Q: The target is a bacterial AMP-activated protein kinase glycogen-binding domain-containing protein.

Target sequence: MAETPQKPKKVRFEYPVPAGEVLLVGDFTQWESVVIKLKRGRKTAWQVDVSLSPGRYEYRFIVDGTWTDDPACDSRSPNEFGGVNCVRVVT

Starting antibody Fv: VH: EVKLVESGGGLVKPGGSLKLSCAASGFNFRIYQMSWVRQTPEKRLEWVATINGNGSTIYSLDSVKGRFTFFRDNARNTLYLQMSSLRSEDTAMYFCSRESQEFYLEYWGQGTLVTVSS VL: DVLMTQTPLSLPVGLGDQASISCRSSQSLLDSNGNTDLEWYLQKPGQSPKLLIYKVSNRFSGVPDRFSGSGSGTDFTLKISRVEAEDLGVYYCFQGTFYPRTFGGGTKLEIK

Backbone model:
């Protein structure tokens, strides 16, 4: 019996607050090993699209060199530093 | 391995200037908030300043505002403290520290001694 | 500024004894997000300070489980269940909730 491969999906991450630089880190970047730079959109919103297979991912932003919660995330998980990570579920 | 090495301390007269450096290695320097902490001859610890990863936001003691300038060079993995108008009460061992993702002072250097004396 | 008061200033102990160090803040360290940024640092003779405990009760990596932190609001305690010679030095509490961030005055742990 052949299993259907899980297709990666284009997942948008947004940071709607003014900033000089916004980076995305998480499970899919091996946290700080690779950082994904967001780009400023037309209305000062920071955004990036990331190709992710269906699954559960933990992430945070780094805003101007400060580790920062995604203000728009609605699900969070405790982390090993005594804080929380944001959770994105890709279906 | 996270490593922080301070340098640039020395003996200076009141009103003088010094530039301290903190060389960082073993981690992605530009994404970490950094702090300066000083220890007086009486062994009291005093937080002096915190600078975010890109250097755009600085918090510092009111008593050093206008006299101390805090900056970083992320291409060289180095944190700087330019001191001017030094006073005898600035005499201390100066440490740099890397803050964690939750901003506690996770790793410290060995310190560099600043002595302000006439 | 938040004043951090440590007691005792000096704590002579025998090896193997329990030690208890108190830290009291001049205002509550509980922030609006439910975090309490209360930390403990140890400075051994001739060394720089090192992190022991963060967010009241979390042991930093490599810190032995004989160290424990507790407390809330304005009252915090560091306990060492069985003092070893390597535990000697000066212990500092620290609050990171409010700027300026402030240390306690220190507690020197020394052998009787």
């Amino acid at each position: 019996m052949a299993e259907t491969p899980q297709k990666p999906k284009k997942v948008r991450f947004e940071y709607p607050v003014p900033a000089g630089e916004v980076l995305l880190v998480g499970d899919f970047t091996q946290w700080e090993s690779v950082v994904i730079k967001l780009k400023r959109g037309r209305k000062t919103a920071w955004q990036v699209d990331v190709s992710l297979s269906p699954g559960r991912y933990e992430y945070r932003f780094i805003v101007d060199g400060t580790w920062t919660d995604d203000p728009a995330c609605d699900s969070r998980s405790p982390n090993e530093f005594g804080g929380v990570n944001c959770v994105r579920v890709v279906t | 391995e996270v490593k922080l090495v301070e340098s640039g301390g020395g003996l200076v007269k009141p009103g003088g200037s010094l530039k301290l450096s903190c060389a960082a290695s073993g981690f992605n320097f530009r994404i970490y908030q950094m702090s300066w902490v000083r220890q007086t001859p009486e062994k009291r610890l005093e937080w002096v300043a915190t600078i975010n990863g890109n250097g755009s936001t600085i918090y510092s003691l009111d008593s050093v505002k206008g006299r101390f300038t805090f900056f970083r060079d992320n291409a060289r993995n180095t944190l700087y403290l330019q001191m001017s108008s030094l006073r005898s009460e600035d005499t201390a061992m100066y440490f740099c520290s890397r803050e964690s993702q939750e901003f506690y002072l996770e790793y410290w250097g060995q310190g560099t001694l600043v002595t302000v004396s006439s | 500024d938040v004043l951090m008061t440590q007691t005792p200033l000096s704590l002579p102990v025998g090896l193997g004894d329990q030690a208890s160090i108190s830290c009291r803040s001049s205002q509550s360290l509980l922030d609006s997000n439910g975090n309490t940024d209360l930390e403990w640092y140890l400075q051994k003779p001739g060394q720089s300070p090192k992190l022991l405990i963060y967010k009241v009760s979390n042991r930093f990596s490599g810190v032995p489980d004989r160290f424990s932190g507790s407390g809330s609001g304005t009252d915090f305690t560091l306990k060492i269940s069985r003092v070893e010679a390597e535990d000697l030095g000066v212990y500092y509490c620290f609050q990171g909730t409010f700027y300026p961030r402030t240390f306690g005055g220190g507690t020197k742990l020394e052998i009787k």

A: Every structure and effect described here is computed, not measured.

Q: With each chain numbered sequentially and target residues unprefixed, does H:G53->S plus H:E102->N raise binding?

A: It doesn't; predicted binding falls sharply. In the starting design, H:G53 makes a backbone hydrogen bond with G65, while H:E102 forms a salt bridge with R60 and rests against F81 and G83. The mutant cannot be placed reliably, so its contacts are unknown, but neutral asparagine cannot keep that salt bridge.

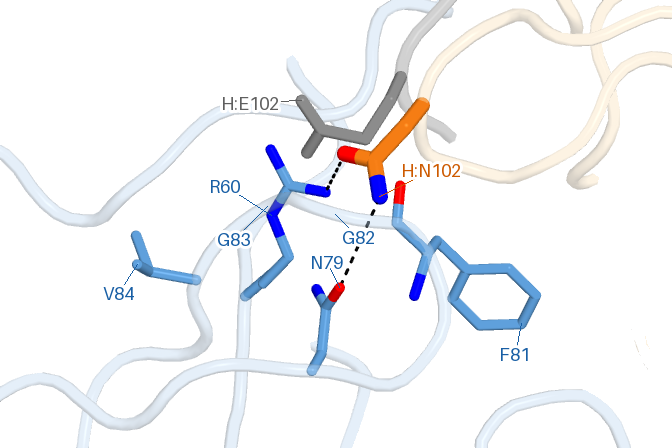
H:E102->N is shown near R60, F81 and G83, with the old side chain gray, the new one orange and target residues blue. Dashes in these pictures mark polar contacts in a single prediction; the description keeps to bonds found in a majority of the models.

Q: How should H:Q33->M with L:Y54->W affect complex formation?

A: It is predicted to be disfavoured. H:Q33 hydrogen-bonds to T66, whereas methionine only grazes G65 and T66. Tryptophan at framework position L:54 lies against E80, F81 and G82 but lacks the tyrosine's hydrogen bond to the E80 backbone. Either substitution could be responsible.

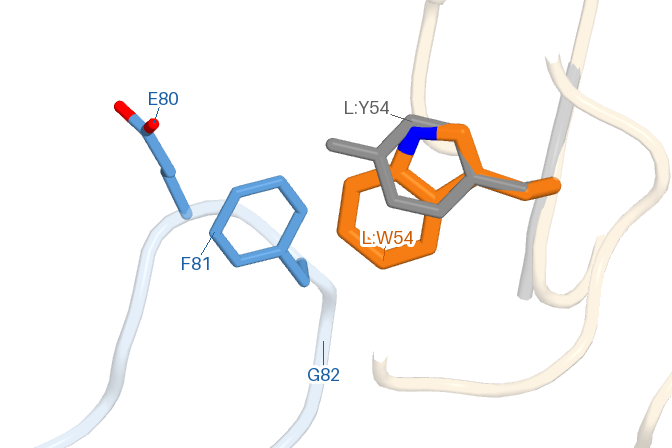
L:Y54->W is shown beside E80, F81 and G82.

Q: Would swapping the running best for the H:I31->L, H:E102->G mutant improve our hit?

A: No, a large setback is predicted, with no dependable bound structure. H:I31 normally sits against E32 and I62, its backbone hydrogen-bonded to W67. Leucine is a conservative replacement, so I suspect the glycine more, since it again removes the acid that pairs with R60.

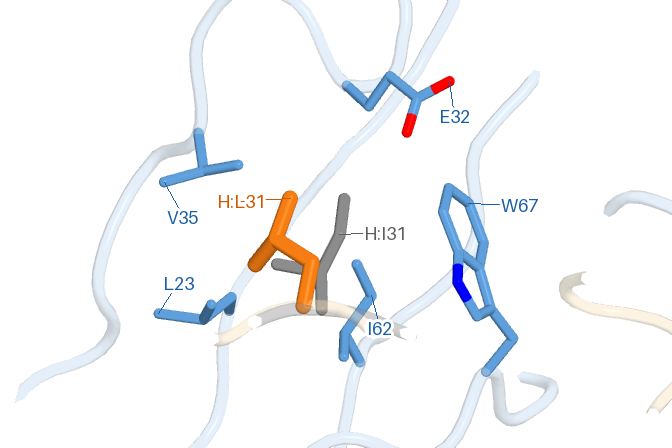
H:I31->L is shown among E32, I62 and W67.

Q: Good or bad for binding: H:G53->K with H:S56->N?

A: Very bad, by prediction, and the binding position becomes uncertain. H:S56 only skims D64 to begin with, but H:G53 brings CDR-H2 backbone to backbone with G65. Such a close approach may leave no room for lysine.

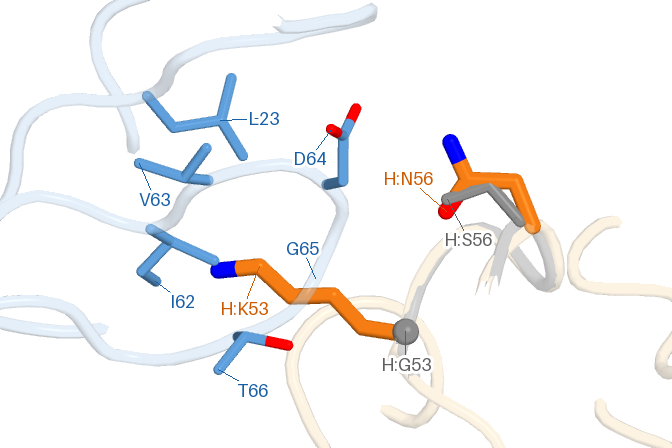
H:G53->K and H:S56->N are laid onto the earlier design's pose near D64, G65 and T66.

Q: Does H:G53->F together with H:Y104->G raise binding?

A: It doesn't; expected binding is far weaker, and no clear arrangement emerges. A bulky ring replaces the glycine beside G65, while the tyrosine ring that leans on F81 disappears. Crowding in one loop and added flexibility in the other could both contribute.

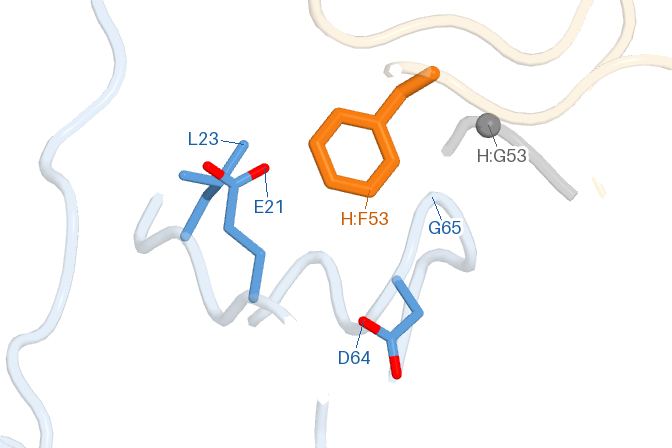
H:G53->F is shown near E21, L23, D64 and G65.

Q: What do you predict for complex formation with H:R30->Q and H:Q101->A?

A: It is predicted to be strongly disfavoured. H:R30 forms a salt bridge with E21, and H:Q101 fits against W67 and F81. The mutant's contacts are unresolved, but it gives up both a positive charge and the reach that probably lets glutamine meet those rings.

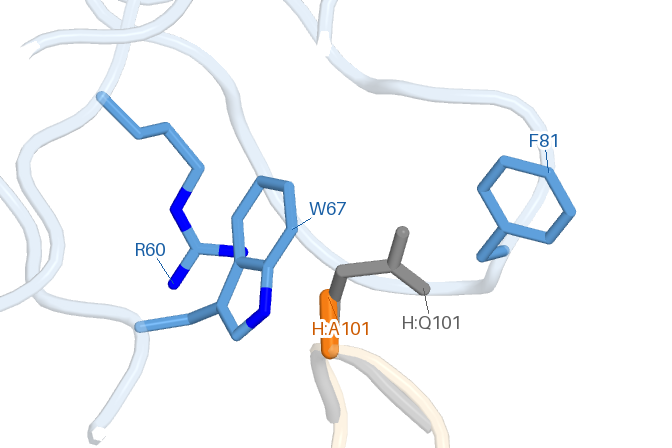
H:Q101->A is shown with R60, W67 and F81.

Q: Would H:N28->D with H:Y104->S improve on the running best?

A: No, the computed setback is severe, leaving no trustworthy placement. H:N28 hydrogen-bonds to the E32 backbone, and an aspartate there may be repelled by that glutamate's charge. Serine at H:104 also offers F81 much less surface than tyrosine does.

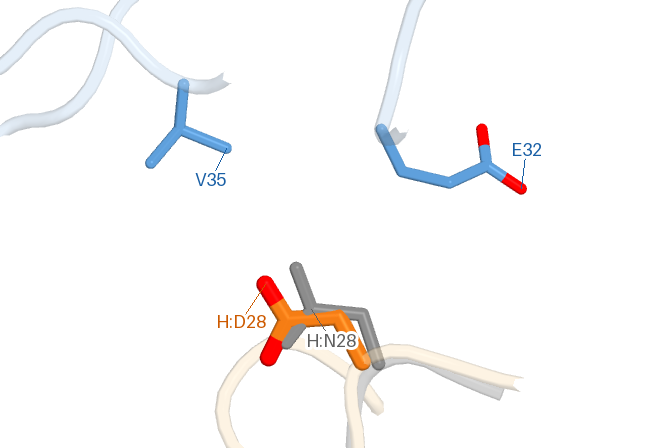
H:N28->D is shown near E32 and V35.

Q: Is H:N52->T with H:Q101->G good or bad for binding?

A: Bad, in the prediction, so the starting design remains the running best. Threonine loses H:N52's hydrogen bond to the D64 backbone and merely brushes that stretch. Glycine trades H:Q101's packing against W67 and F81 for faint contact with R60 and W67. L:Y54 gains contact with G82, apparently too little to compensate.

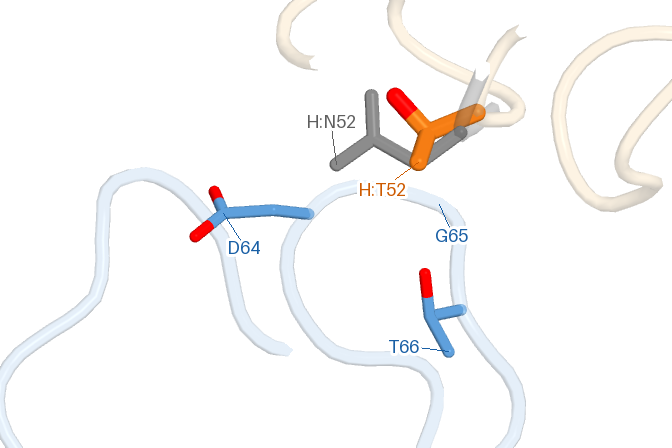
H:N52->T is shown beside D64, G65 and T66.

Q: Say whether H:N28->K plus H:Y32->W raises binding.

A: It does, as modelled, and this mutant becomes the running best. At H:28, the hydrogen bond shifts from the backbone of E32 to that of S33, and the longer lysine reaches V35. Tryptophan gives up the tyrosine's hydrogen bond to E32 but still lies against it and adds W67. Broader nonpolar contact may explain the gain, though neither substitution is tested alone.

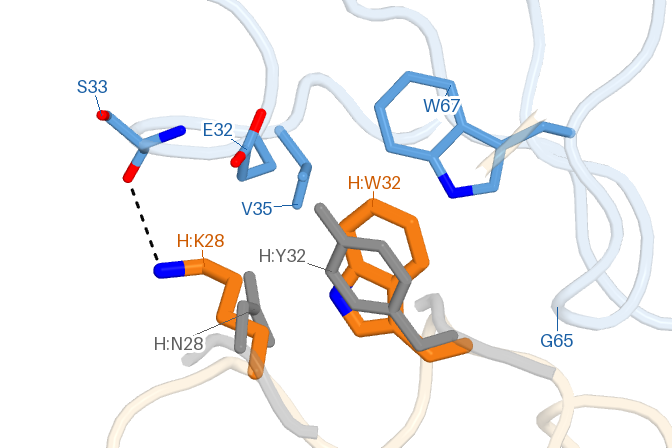
H:Y32->W and H:N28->K are shown with E32, S33, V35 and W67.

Q: On that background, is H:N52->I with L:K55->Q good or bad?

A: Very bad for predicted binding, with no settled complex to inspect. Isoleucine's side chain cannot reproduce H:N52's hydrogen bond to the D64 backbone. L:K55 lies along G82 and hydrogen-bonds to its backbone, which the shorter, neutral glutamine may do less well.

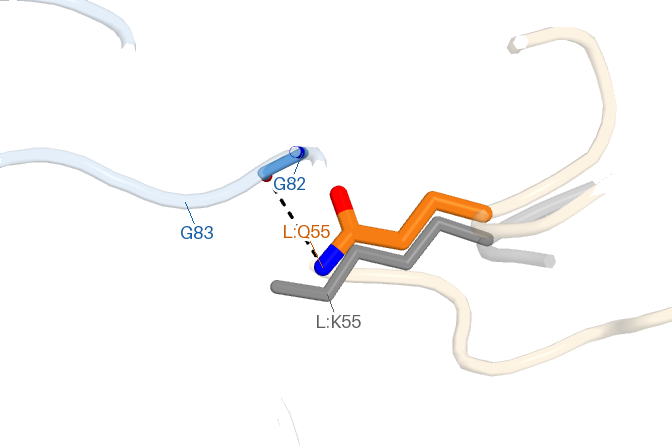
L:K55->Q is shown next to G82 and G83.

Q: Would swapping in L:Y54->S and L:N58->Y improve our hit?

A: Yes, an improvement is predicted, and both are carried forward. Serine loses L:Y54's hydrogen bond to the E80 backbone and most of its contact with F81. However, L:Y58 settles against G82, where asparagine has no steady contact, and H:E102 gains a hydrogen bond to N79. A ring may be better placed at L:58, since a glycine such as G82 leaves its backbone open to close packing.

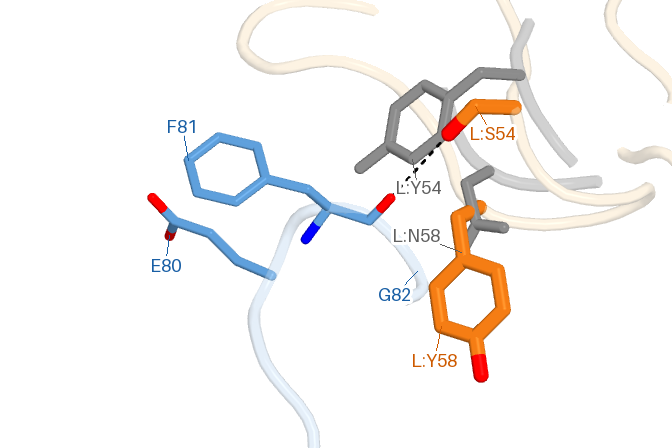
L:Y54->S and L:N58->Y are shown around E80, F81 and G82.

Q: Good or bad: H:Q33->S with H:G53->V?

A: Bad, by a wide computed margin, and the mutant has no reliable placement. In the running best, H:Q33 touches and hydrogen-bonds to T66, while the H:G53 backbone bonds to those of D64 and G65. Serine may fall short of T66. Valine joins serine, lysine and phenylalanine in faring poorly at H:53, suggesting that the loop needs glycine's small size or backbone freedom, although each comes with another substitution.

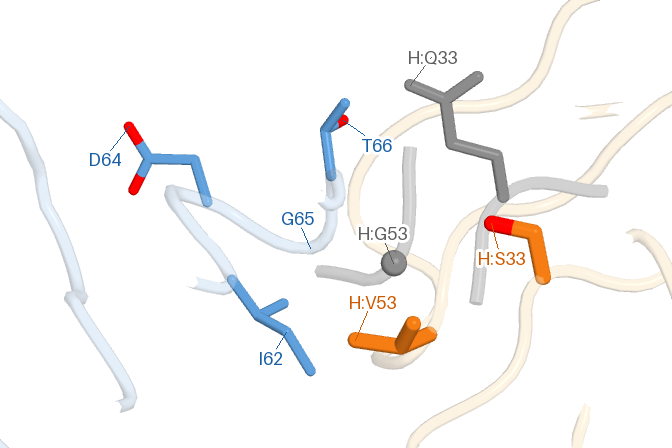
H:G53->V and H:Q33->S are shown near D64, G65 and T66.

Q: Does the reversion H:W32->Y, paired with H:N54->K, raise binding?

A: It doesn't; predicted binding drops steeply. Tyrosine regains its hydrogen bond to E32 and still meets W67, but stops packing against E32. Lysine keeps H:N54's backbone bond and packing with D64, replacing the side-chain hydrogen bond with a salt bridge. Meanwhile, H:G53 loses its backbone bond to D64. The loop may fit less well, but these contacts don't explain so large a drop.

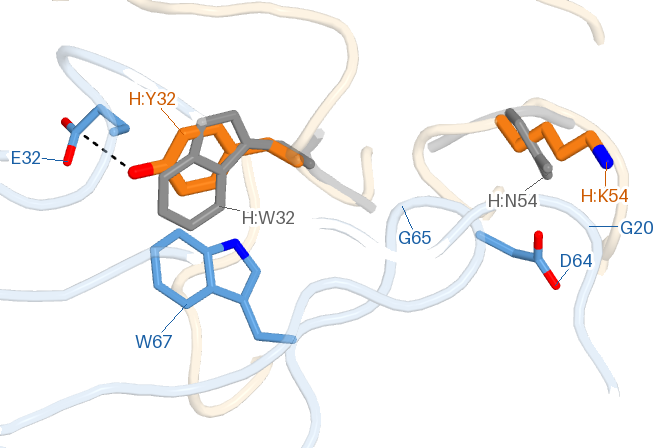
H:W32->Y and H:N54->K are shown with E32, D64 and W67.

Q: Predict the effect of H:I31->Y and H:F103->L on complex formation.

A: It is predicted to be about the same, so the running best stays. Tyrosine retains the I62 contact and the backbone bond to W67 while extending to L23 and V35. Leucine rests on T66 as phenylalanine does. Hydrogen bonds also appear between H:K28 and E32, H:Q33 and G65, and H:Q101 and R60. Why the added contacts bring no clear gain is unexplained.

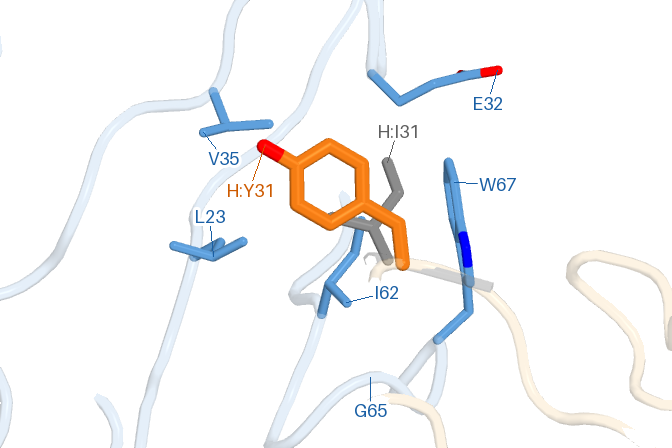
H:I31->Y is shown among L23, V35, I62 and W67.

Q: Would the H:S100->N, H:Y104->L mutant improve on the running best?

A: Yes, it is a predicted improvement, and both substitutions are kept. H:S100 has no steady contact and H:Y104 presses against F81, whereas both replacements touch F81 only lightly. Elsewhere, L:F60 now meets F81, L:Y58 hydrogen-bonds to the E80 backbone, and the H:Q101 backbone bonds to R60, although H:Q33 loses its bond to T66. The benefit may be indirect, letting the target's loop settle against the light chain.

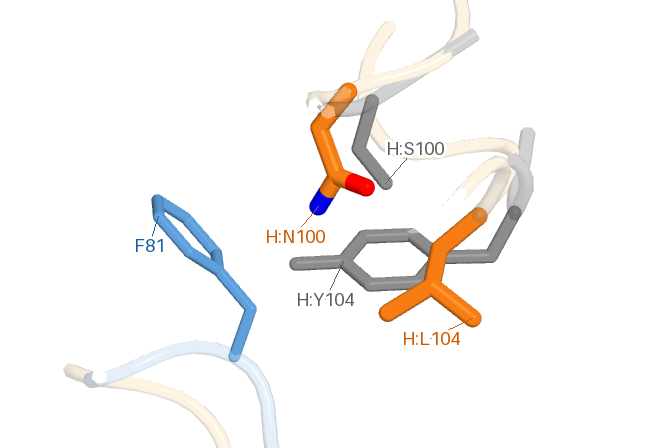
H:Y104->L and H:S100->N are shown beside F81.

Q: Which design is best overall?

A: That last mutant, which has a confidently modelled interface and is predicted to bind far better than the start. It carries H:N28->K, H:Y32->W, H:S100->N, H:Y104->L, L:Y54->S and L:N58->Y.

Final sequence: VH: EVKLVESGGGLVKPGGSLKLSCAASGFKFRIWQMSWVRQTPEKRLEWVATINGNGSTIYSLDSVKGRFTFFRDNARNTLYLQMSSLRSEDTAMYFCSRENQEFLLEYWGQGTLVTVSS VL: DVLMTQTPLSLPVGLGDQASISCRSSQSLLDSNGNTDLEWYLQKPGQSPKLLISKVSYRFSGVPDRFSGSGSGTDFTLKISRVEAEDLGVYYCFQGTFYPRTFGGGTKLEIK

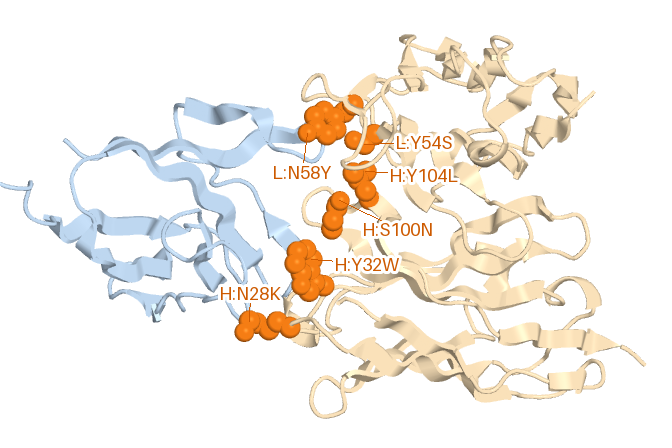
The final complex shows the target in pale blue and the binder in pale orange, with side chains that differ from the start as orange spheres.

Q: What does this target want from a binder?

A: Because substitutions come in pairs, individual preferences are inferences. In CDR-H1, the predictions favour lysine at H:28 reaching V35, a positive H:R30 opposite E21, a hydrophobic side chain at H:31 against I62, and tryptophan at H:32 spanning E32 and W67. In CDR-H2, they favour keeping H:N52, H:G53 and H:N54, which hydrogen-bond closely to D64 and G65.

In CDR-H3, they favour H:Q101 against W67 and F81, an acidic H:E102 for R60, and phenylalanine or leucine at H:103 on T66. The E80 to G82 loop seems best served by aromatic L:Y58 and L:F60, with L:K55 retained and the smaller L:S54 and H:L104 nearby.

The predictions argue against any side chain at H:53, replacing its flanking asparagines, neutralizing H:R30 or H:E102, shortening H:Q101, placing an acid at H:28, or cutting H:104 down to glycine or serine.